Researcher: The target is a DUF116 domain-containing protein from unclassified Elusimicrobiota.

Target sequence: MFPCLKKEKYSEKEYNAAVEKMNRAMESRFAAVPFNERLIFVPQCLRNIGKCKATECGSYYICMECGACKVGPLAAKARALGYKGFYILKGGRTVEKLLKELKPKAILGIACYFEGFQGFKEGQKHGVIVQFSPLTKDGCVHTDLDLEETIKVIEKY

Starting minibinder: QSLDEEVMEEMLEMMIEMAEKHGDKELLKAARKTQEVAKKAESGDPEAEKEFERLINQLFDMMLDD

Predicted complex (target, then binder):
């Protein structure tokens, strides 16, 4: 997911509420998907750019679990559970590419609320079950998340 | 696994309220249609289930458009 300001038709509060309701409605569907059929997407703005050892693969990075930022612990948890894949996205068009190539049954998107809303649209378009976990800081630089809460979502089964 | 039908109805009602507040006639019509189809889908009608999924995607698309 990418942390970009976009022209909004509705208020931030209204988009946030819609995402939360859809997330709750889809929770049981997500939990029923085996880990090895789920992908996790995280935004590149979580990376510690100066220290990050992630391998660049065109439109995304693969986390090497170096420990310089919160992405590493998340990637390690996903790997331990047997997730199909864990990708650091440079931009939103990568989502469609990966859904077409990997054909997962589900994705967990770690993003701001507005991008979470867009993620639900993209997943439903491709028949993919979506869950969302929020970033705790808005903006394109120095974003953050609640590691314990995000791990709880990753672990849903 | 099924959707949480109660939460889904809450979301649709919220979208109707948002559409009314903003004067978004197309979202209002689509959200009300989705409520009708959701009731049929809850009764197990396979065609209604397919239509429900399409309508949900349409609602999200409409909220993102300029």
């Amino acid at each position: 997911m990418f942390p970009c300001l976009k022209k909004e038709k509705y208020s931030e509060k209204e988009y946030n509420a819609a995402v939360e309701k859809m997330n709750r409605a889809m929770e049981s569907r997500f939990a029923a998907v085996p880990f090895n059929e789920r992908l996790i997407f995280v935004p590149q703005c979580l990376r510690n750019i100066g220290k990050c050892k992630a391998t660049e693969c065109g439109s995304y990075y693969i986390c090497m679990e170096c420990g310089a930022c919160k992405v590493g612990p998340l990637a390690a948890k996903a790997r331990a559970l047997g997730y199909k894949g864990f990708y650091i996205l440079k931009g939103g068009r990568t989502v469609e590419k990966l859904l077409k190539e990997l054909k997962p049954k589900a994705i967990l998107g770690i993003a701001c609320y507005f991008e979470g809303f867009q993620g639900f649209k993209e997943g439903q378009k491709h028949g993919v079950i979506v869950q969302f976990s929020p970033l705790t800081k808005d903006g394109c630089v120095h974003t953050d998340l609640d590691l314990e809460e995000t791990i709880k979502v990753i672990e849903k089964y | 696994q099924s959707l949480d039908e109660e939460v889904m109805e809450e979301m649709l009602e919220m979208m109707i309220e948002m559409a009314e507040k903003h004067g978004d006639k197309e979202l209002l019509k689509a959200a009300r249609k989705t409520q009708e189809v959701a009731k049929k889908a809850e009764s197990g009608d396979p065609e209604a289930e397919k239509e429900f999924e399409r309508l949900i995607n349409q609602l999200f698309d409409m909220m993102l458009d300029d």

Modeller: All structures and binding changes here are computed predictions, not measurements.

Researcher: The first step is M8Q. The binder's Met8 rests against the target's Met22.

Modeller: This is predicted to stabilize the complex greatly, and it becomes the template. Gln8 only grazes the target's Gln124, but the binder shifts, bringing its Leu3 onto the target's Gln124, Gly127 and Val128. The gain probably comes from that repositioning.

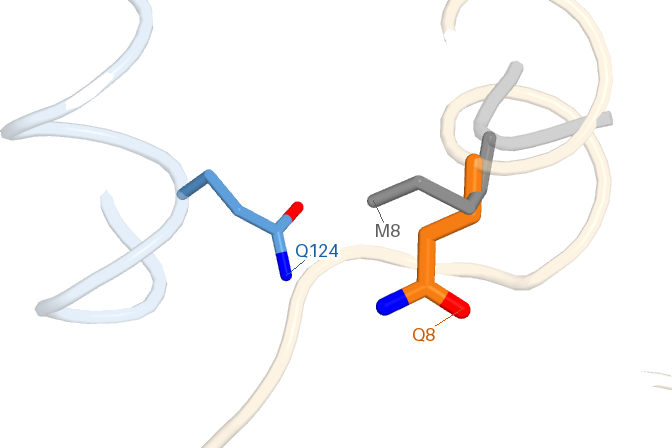
M8Q near the target's Gln124, with the old binder overlaid on the new pose; old side chains are gray, new ones orange and target residues blue. The close-ups each come from a single predicted structure, whose polar contacts are dashed; the text counts only contacts that most of the models share.

Researcher: What about E53R/N57S/M63I? Glu53 hydrogen-bonds to the target's Gln124, Asn57 skims its Lys121 and Lys125, and Met63 contacts its Tyr10, Tyr15 and Phe117.

Modeller: The set is predicted to be harmless, without improving on the template. Arg53 loses the hydrogen bond and Ser57 has no lasting contact, while Ile63 keeps methionine's partners. That aromatic patch seems to accept either hydrophobic side chain.

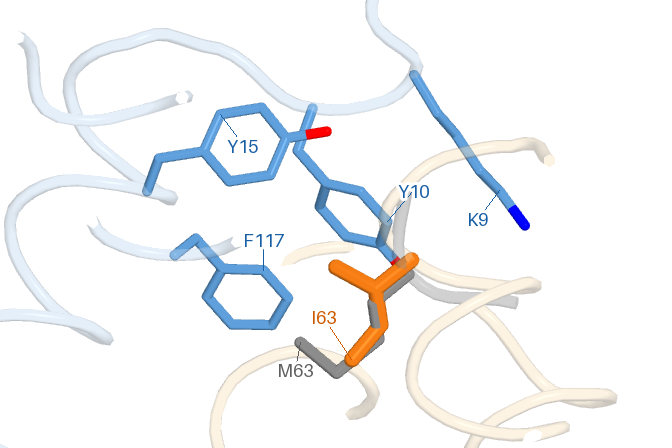
M63I with the target's Tyr10, Tyr15 and Phe117.

Researcher: And E53I alone, at the glutamate bonded to the target's Gln124?

Modeller: It is computed to be unfavorable. Ile53 makes no steady contact, and the binder's Glu10 loses its salt bridge to the target's Lys21. Arginine also gave up the hydrogen bond, so the position may simply prefer a long polar side chain.

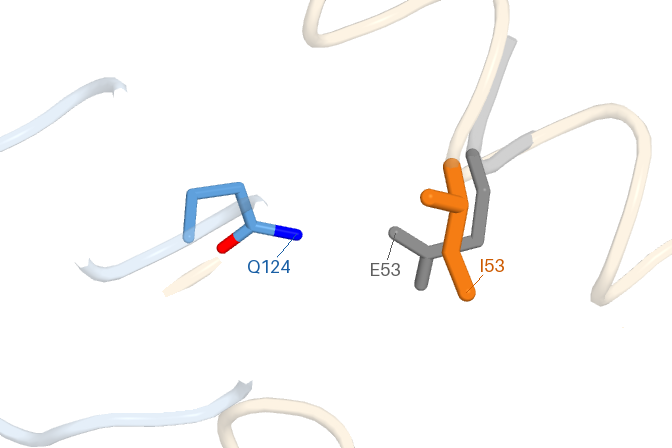
E53I beside the target's Gln124.

Researcher: Next is E17D/N57D/L64R. Glu17 and Asn57 brush target lysines, while Leu64 lies against the target's Phe114, Phe117 and Gln118.

Modeller: This variant is predicted to bind far more weakly, with no reliable placement. Putting a charge against two phenylalanines is a plausible cause, though the mutations aren't separated.

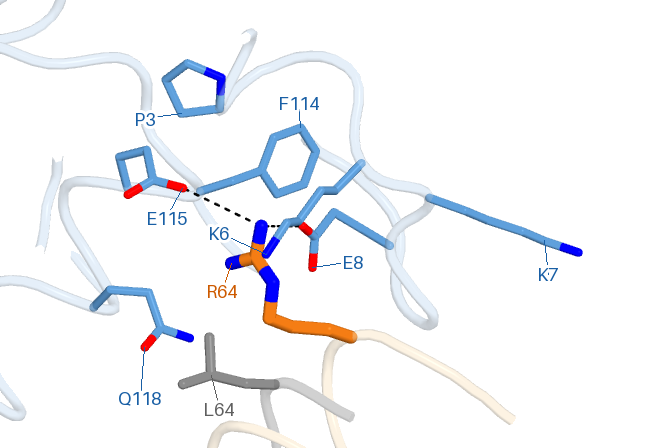
L64R with target residues including Lys6, Phe114 and Gln118.

Researcher: How about Q8M/M15L/N57S/D66Q? Gln8, Asn57 and Asp66 touch the target only lightly, and Met15 has no regular partner.

Modeller: They are expected to reduce affinity sharply. Met8 settles on the target's Met22 and Ala25, and the binder shifts, pulling Leu3 off the target's Gln124, Gly127 and Val128. The other three make little or no contact, so restoring methionine probably undoes the first step.

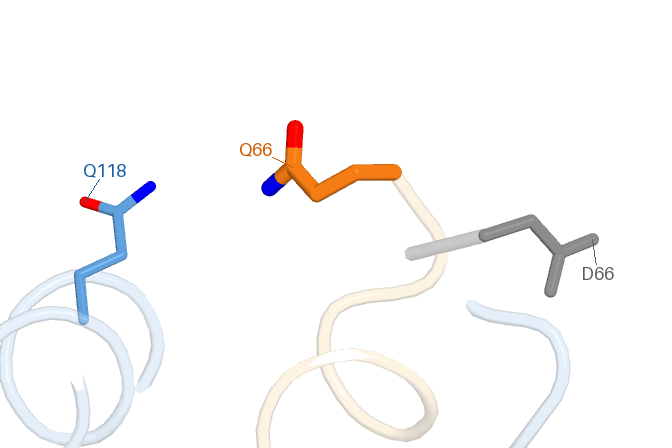
D66Q and the target's Gln118, with the old binder overlaid on the new pose.

Researcher: Consider L3V/E6K/E10Q/L64F. Leu3 covers the target's Gln124 and Gly127 through Ile129, and Leu64 its phenylalanines. Glu6 and Glu10 pair with its Arg29 and Lys21, respectively.

Modeller: That is predicted to destabilize the complex severely, and no dependable pose emerges. Two salt-bridging charges go and both leucines change shape, so no single cause stands out.

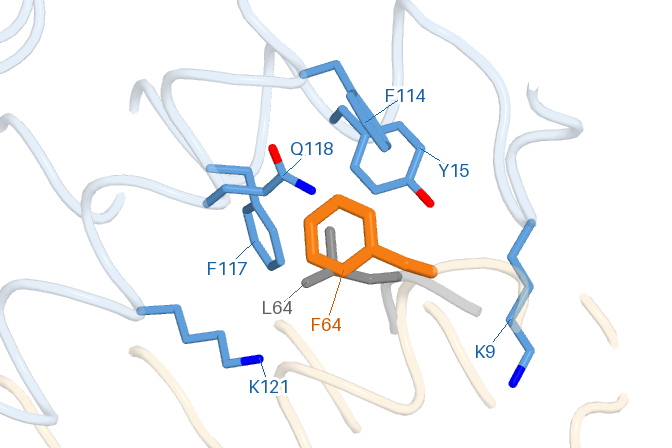
L64F among the target's Phe114, Phe117, Gln118 and Lys121.

Researcher: What does E6W do by itself, replacing the salt bridge to the target's Arg29?

Modeller: Predicted affinity is essentially unchanged, so the template stays. Trp6 lies against the target's Ala25 and Arg29. An aromatic ring can pack well on arginine, which may compensate for the lost charge pair.

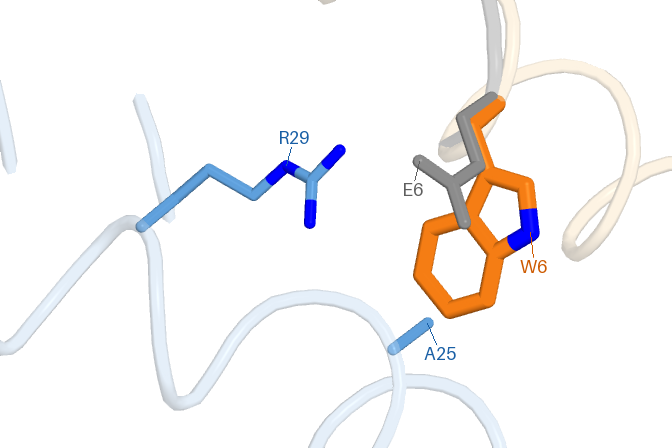
E6W with the target's Ala25 and Arg29.

Researcher: Now Q8L, where glutamine grazes the target's Gln124.

Modeller: Leucine is predicted to be very harmful. It contacts the target's Ala25, the pose shifts, and the binder's Leu3 again leaves the target's Gln124, Gly127 and Val128. Like methionine, leucine seems to draw the first helix into a poorer position.

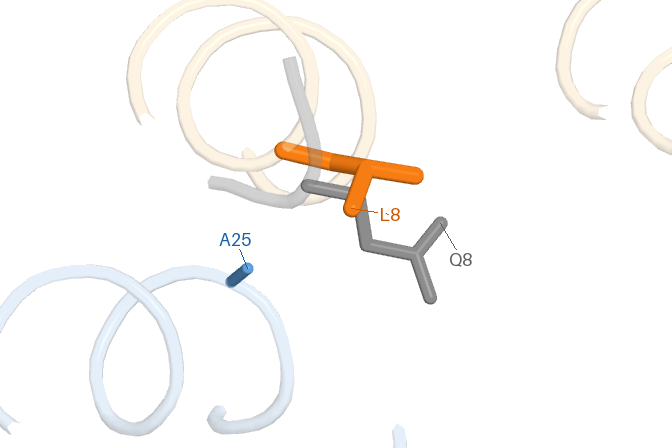
Q8L and the target's Ala25, with the old binder overlaid on the new pose.

Researcher: Then D4N/E6R/E13R. Asp4 and Glu6 both form salt bridges with the target's Arg29, and Glu13 skims its Lys21.

Modeller: The combination is computed to be strongly unfavorable. Asn4 keeps only faint contact, neither new arginine finds a partner, and the binder's Leu3 slips off the target's Gly127 through Ile129. Making the binder more positive beside a target arginine and lysine probably causes repulsion.

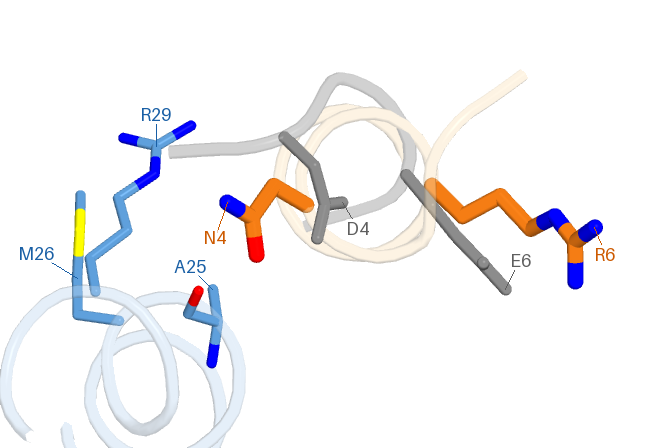
D4N/E6R near the target's Ala25, Met26 and Arg29, with the old binder overlaid on the new pose.

Researcher: What of S2T/I56V/N57S/M63I? Ser2 grazes the target's Gly127, Ile56 rests on its Gln124, Asn57 skims its lysines, and Met63 sits on its aromatic patch.

Modeller: This design is predicted to bind more tightly and becomes the template. The mutated positions keep similar contacts, although Ser57 now grazes the target's Gln124. That residue also trades a hydrogen bond from the binder's Glu53 for one from Gln8, and the binder's Met18 gains the target's Ala18 and Phe117. A closer overall fit may explain it, but no mutation can take the credit alone.

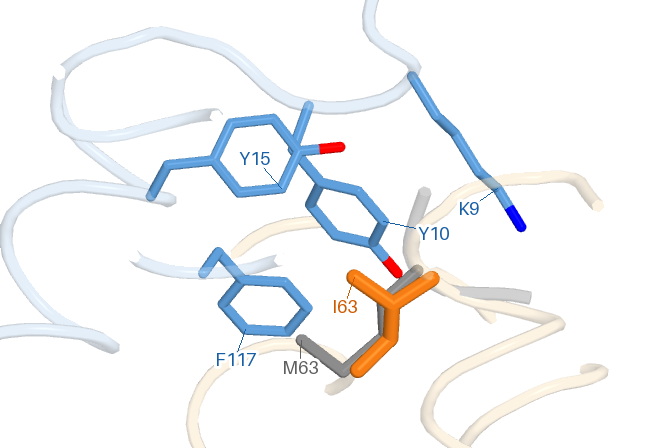
M63I with the target's Lys9, Tyr10, Tyr15 and Phe117.

Researcher: Next, D4P/V7I/L27V. Asp4 pairs with the target's Arg29, Val7 contacts its Met26 and Arg29, and Leu27 brushes its Tyr10.

Modeller: Together they are expected to enhance affinity, and all three enter the template. Pro4 rests on the target's Arg29 without a salt bridge, Ile7 keeps valine's partners, and Val27 stays peripheral. The contacts don't explain the gain, though proline might stiffen the loop carrying the binder's Leu3.

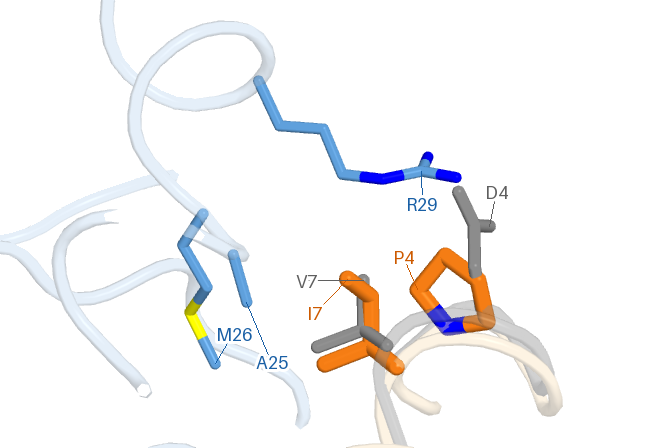
V7I and D4P beside the target's Ala25, Met26 and Arg29.

Researcher: And Q1Y/M14W/E53S? Gln1 hydrogen-bonds to the target's Gly127 backbone, and Glu53's backbone to its Gln124. Met14 nestles among its Ala18, Lys21, Met22 and Phe117.

Modeller: These are predicted to destabilize the complex substantially. Tyr1 moves to the target's Gln124, Trp14 reaches toward its Tyr10 and Tyr15, and Ser53 loses the hydrogen bond. The binder's Leu3 also leaves the target's Gly127 through Ile129. Tryptophan may be too bulky for methionine's place.

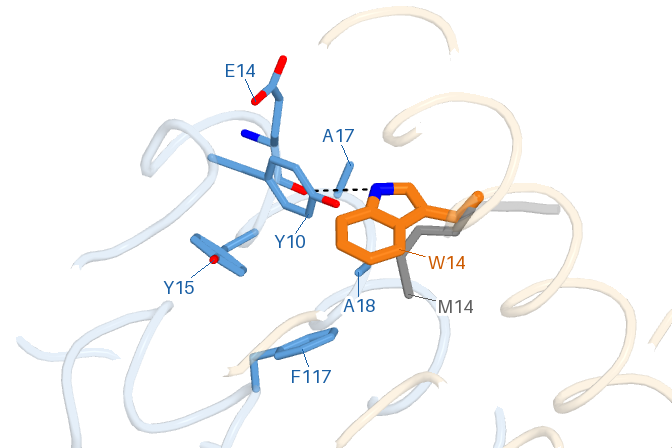
M14W near the target's Tyr10, Glu14, Tyr15, Ala18 and Phe117, with the old binder overlaid on the new pose.

Researcher: How does L3F/A19Y/E53S fare? Leu3 occupies its patch around the target's Val128, Ala19 grazes the target's Tyr10, and Glu53 makes that backbone bond.

Modeller: It is predicted to bind much more weakly. Phe3 adds the target's Met26 and Gly123, and Ser53 keeps the backbone bond. Tyr19 presses on the target's Tyr10, which loses its hydrogen bond to the binder's Asp24. Crowding may outweigh the extra contacts.

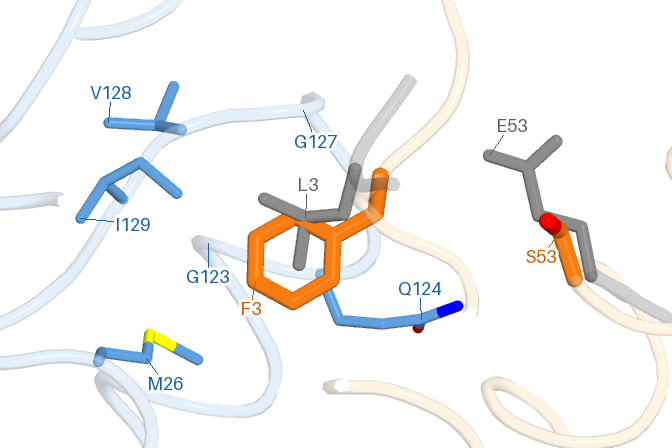
L3F and E53S with the target's Met26, Gln124, Gly127, Val128 and Ile129.

Researcher: Now E17T/F60I/D61N/L64A. Glu17 and Asp61 pair with the target's Lys21 and Lys121, respectively. Phe60 and Leu64 cover its phenylalanines 114, 117 and 120 between them.

Modeller: The predicted effect is very harmful. The binder docks differently, with Ile60, Asn61 and Ala64 at the target's Lys21, Arg24 and Ala25. Shrinking two hydrophobic residues while removing two charges probably leaves too little to hold the earlier pose.

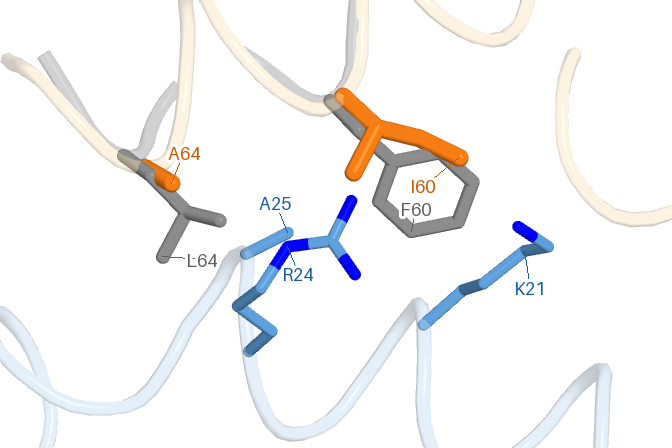
L64A and F60I near the target's Lys21, Arg24 and Ala25, with the old binder overlaid on the new pose.

Researcher: What about K21S/E49D/D65G? The binder's Lys21 skims the target's Lys13 and Glu14, and Glu49 has no steady partner. Asp65 touches the target's Lys9 and bonds through its backbone to the target's Lys6.

Modeller: The set is computed to be neutral and isn't carried forward. Ser21 hydrogen-bonds to the target's Glu14, Asp49 stays unengaged, and Gly65 loses the backbone bond. Small gains and losses at the rim may cancel.

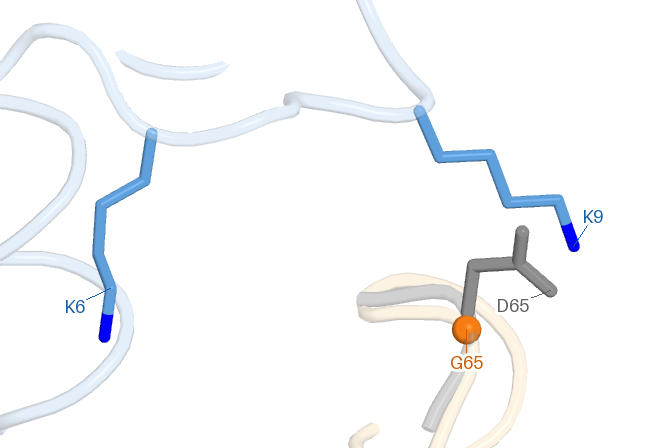
D65G beside the target's Lys6 and Lys9.

Researcher: And L3I/P4S/S57K/D61N? Leu3 covers its usual patch, Pro4 rests on the target's Arg29, Ser57 grazes its Gln124, and Asp61 pairs with its Lys121.

Modeller: They are expected to reduce affinity considerably. Ile3 misses the target's Val128 and Ile129, Ser4 and Asn61 hydrogen-bond to their predecessors' partners, and Lys57 finds none. The binder's Gln1 and Gln8 also lose their hydrogen bonds. Poorer packing at position 3 and the lost salt bridge may both contribute.

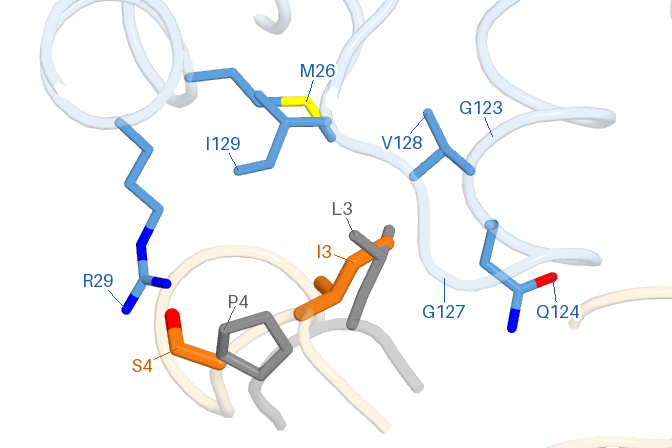
L3I and P4S with the target's Met26, Arg29, Gln124, Val128 and Ile129.

Researcher: Which design comes out best overall?

Modeller: The template carrying S2T/D4P/V7I/M8Q/L27V/I56V/N57S/M63I. It is predicted to bind far more tightly than the start, with a confidently modelled interface.

Final sequence: QTLPEEIQEEMLEMMIEMAEKHGDKEVLKAARKTQEVAKKAESGDPEAEKEFERLVSQLFDMILDD

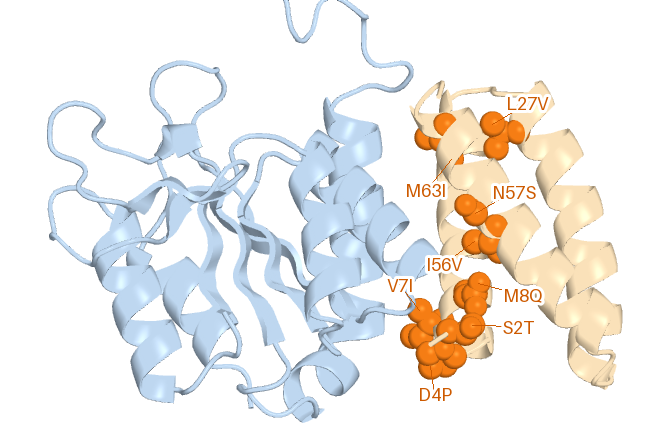
The final complex, with the target pale blue, the binder pale orange and side chains that differ from the start as orange spheres.

Researcher: What does this target want from a binder?

Modeller: The predictions favor two hydrophobic anchors. One is the binder's Leu3 against the target's Gln124 and Gly127 through Ile129, supported by glutamine at binder position 8. The other is the binder's Met14, Met18, Phe60, Ile63 and Leu64 over the target's aromatic surface around Phe117.

Around these, they favor binder acids facing the target's Lys9, Lys21 and Lys121, and glutamate or tryptophan at binder position 6 beside the target's Arg29. The binder's Pro4 and Ile7 also fit there.

They disfavor leucine or methionine at binder position 8 and isoleucine at 53. With less certainty, since those mutations came in groups, they also disfavor replacing the binder's Leu3, Phe60 or Leu64, adding bulky rings at its positions 14 or 19, and placing positive charge near the target's Arg29.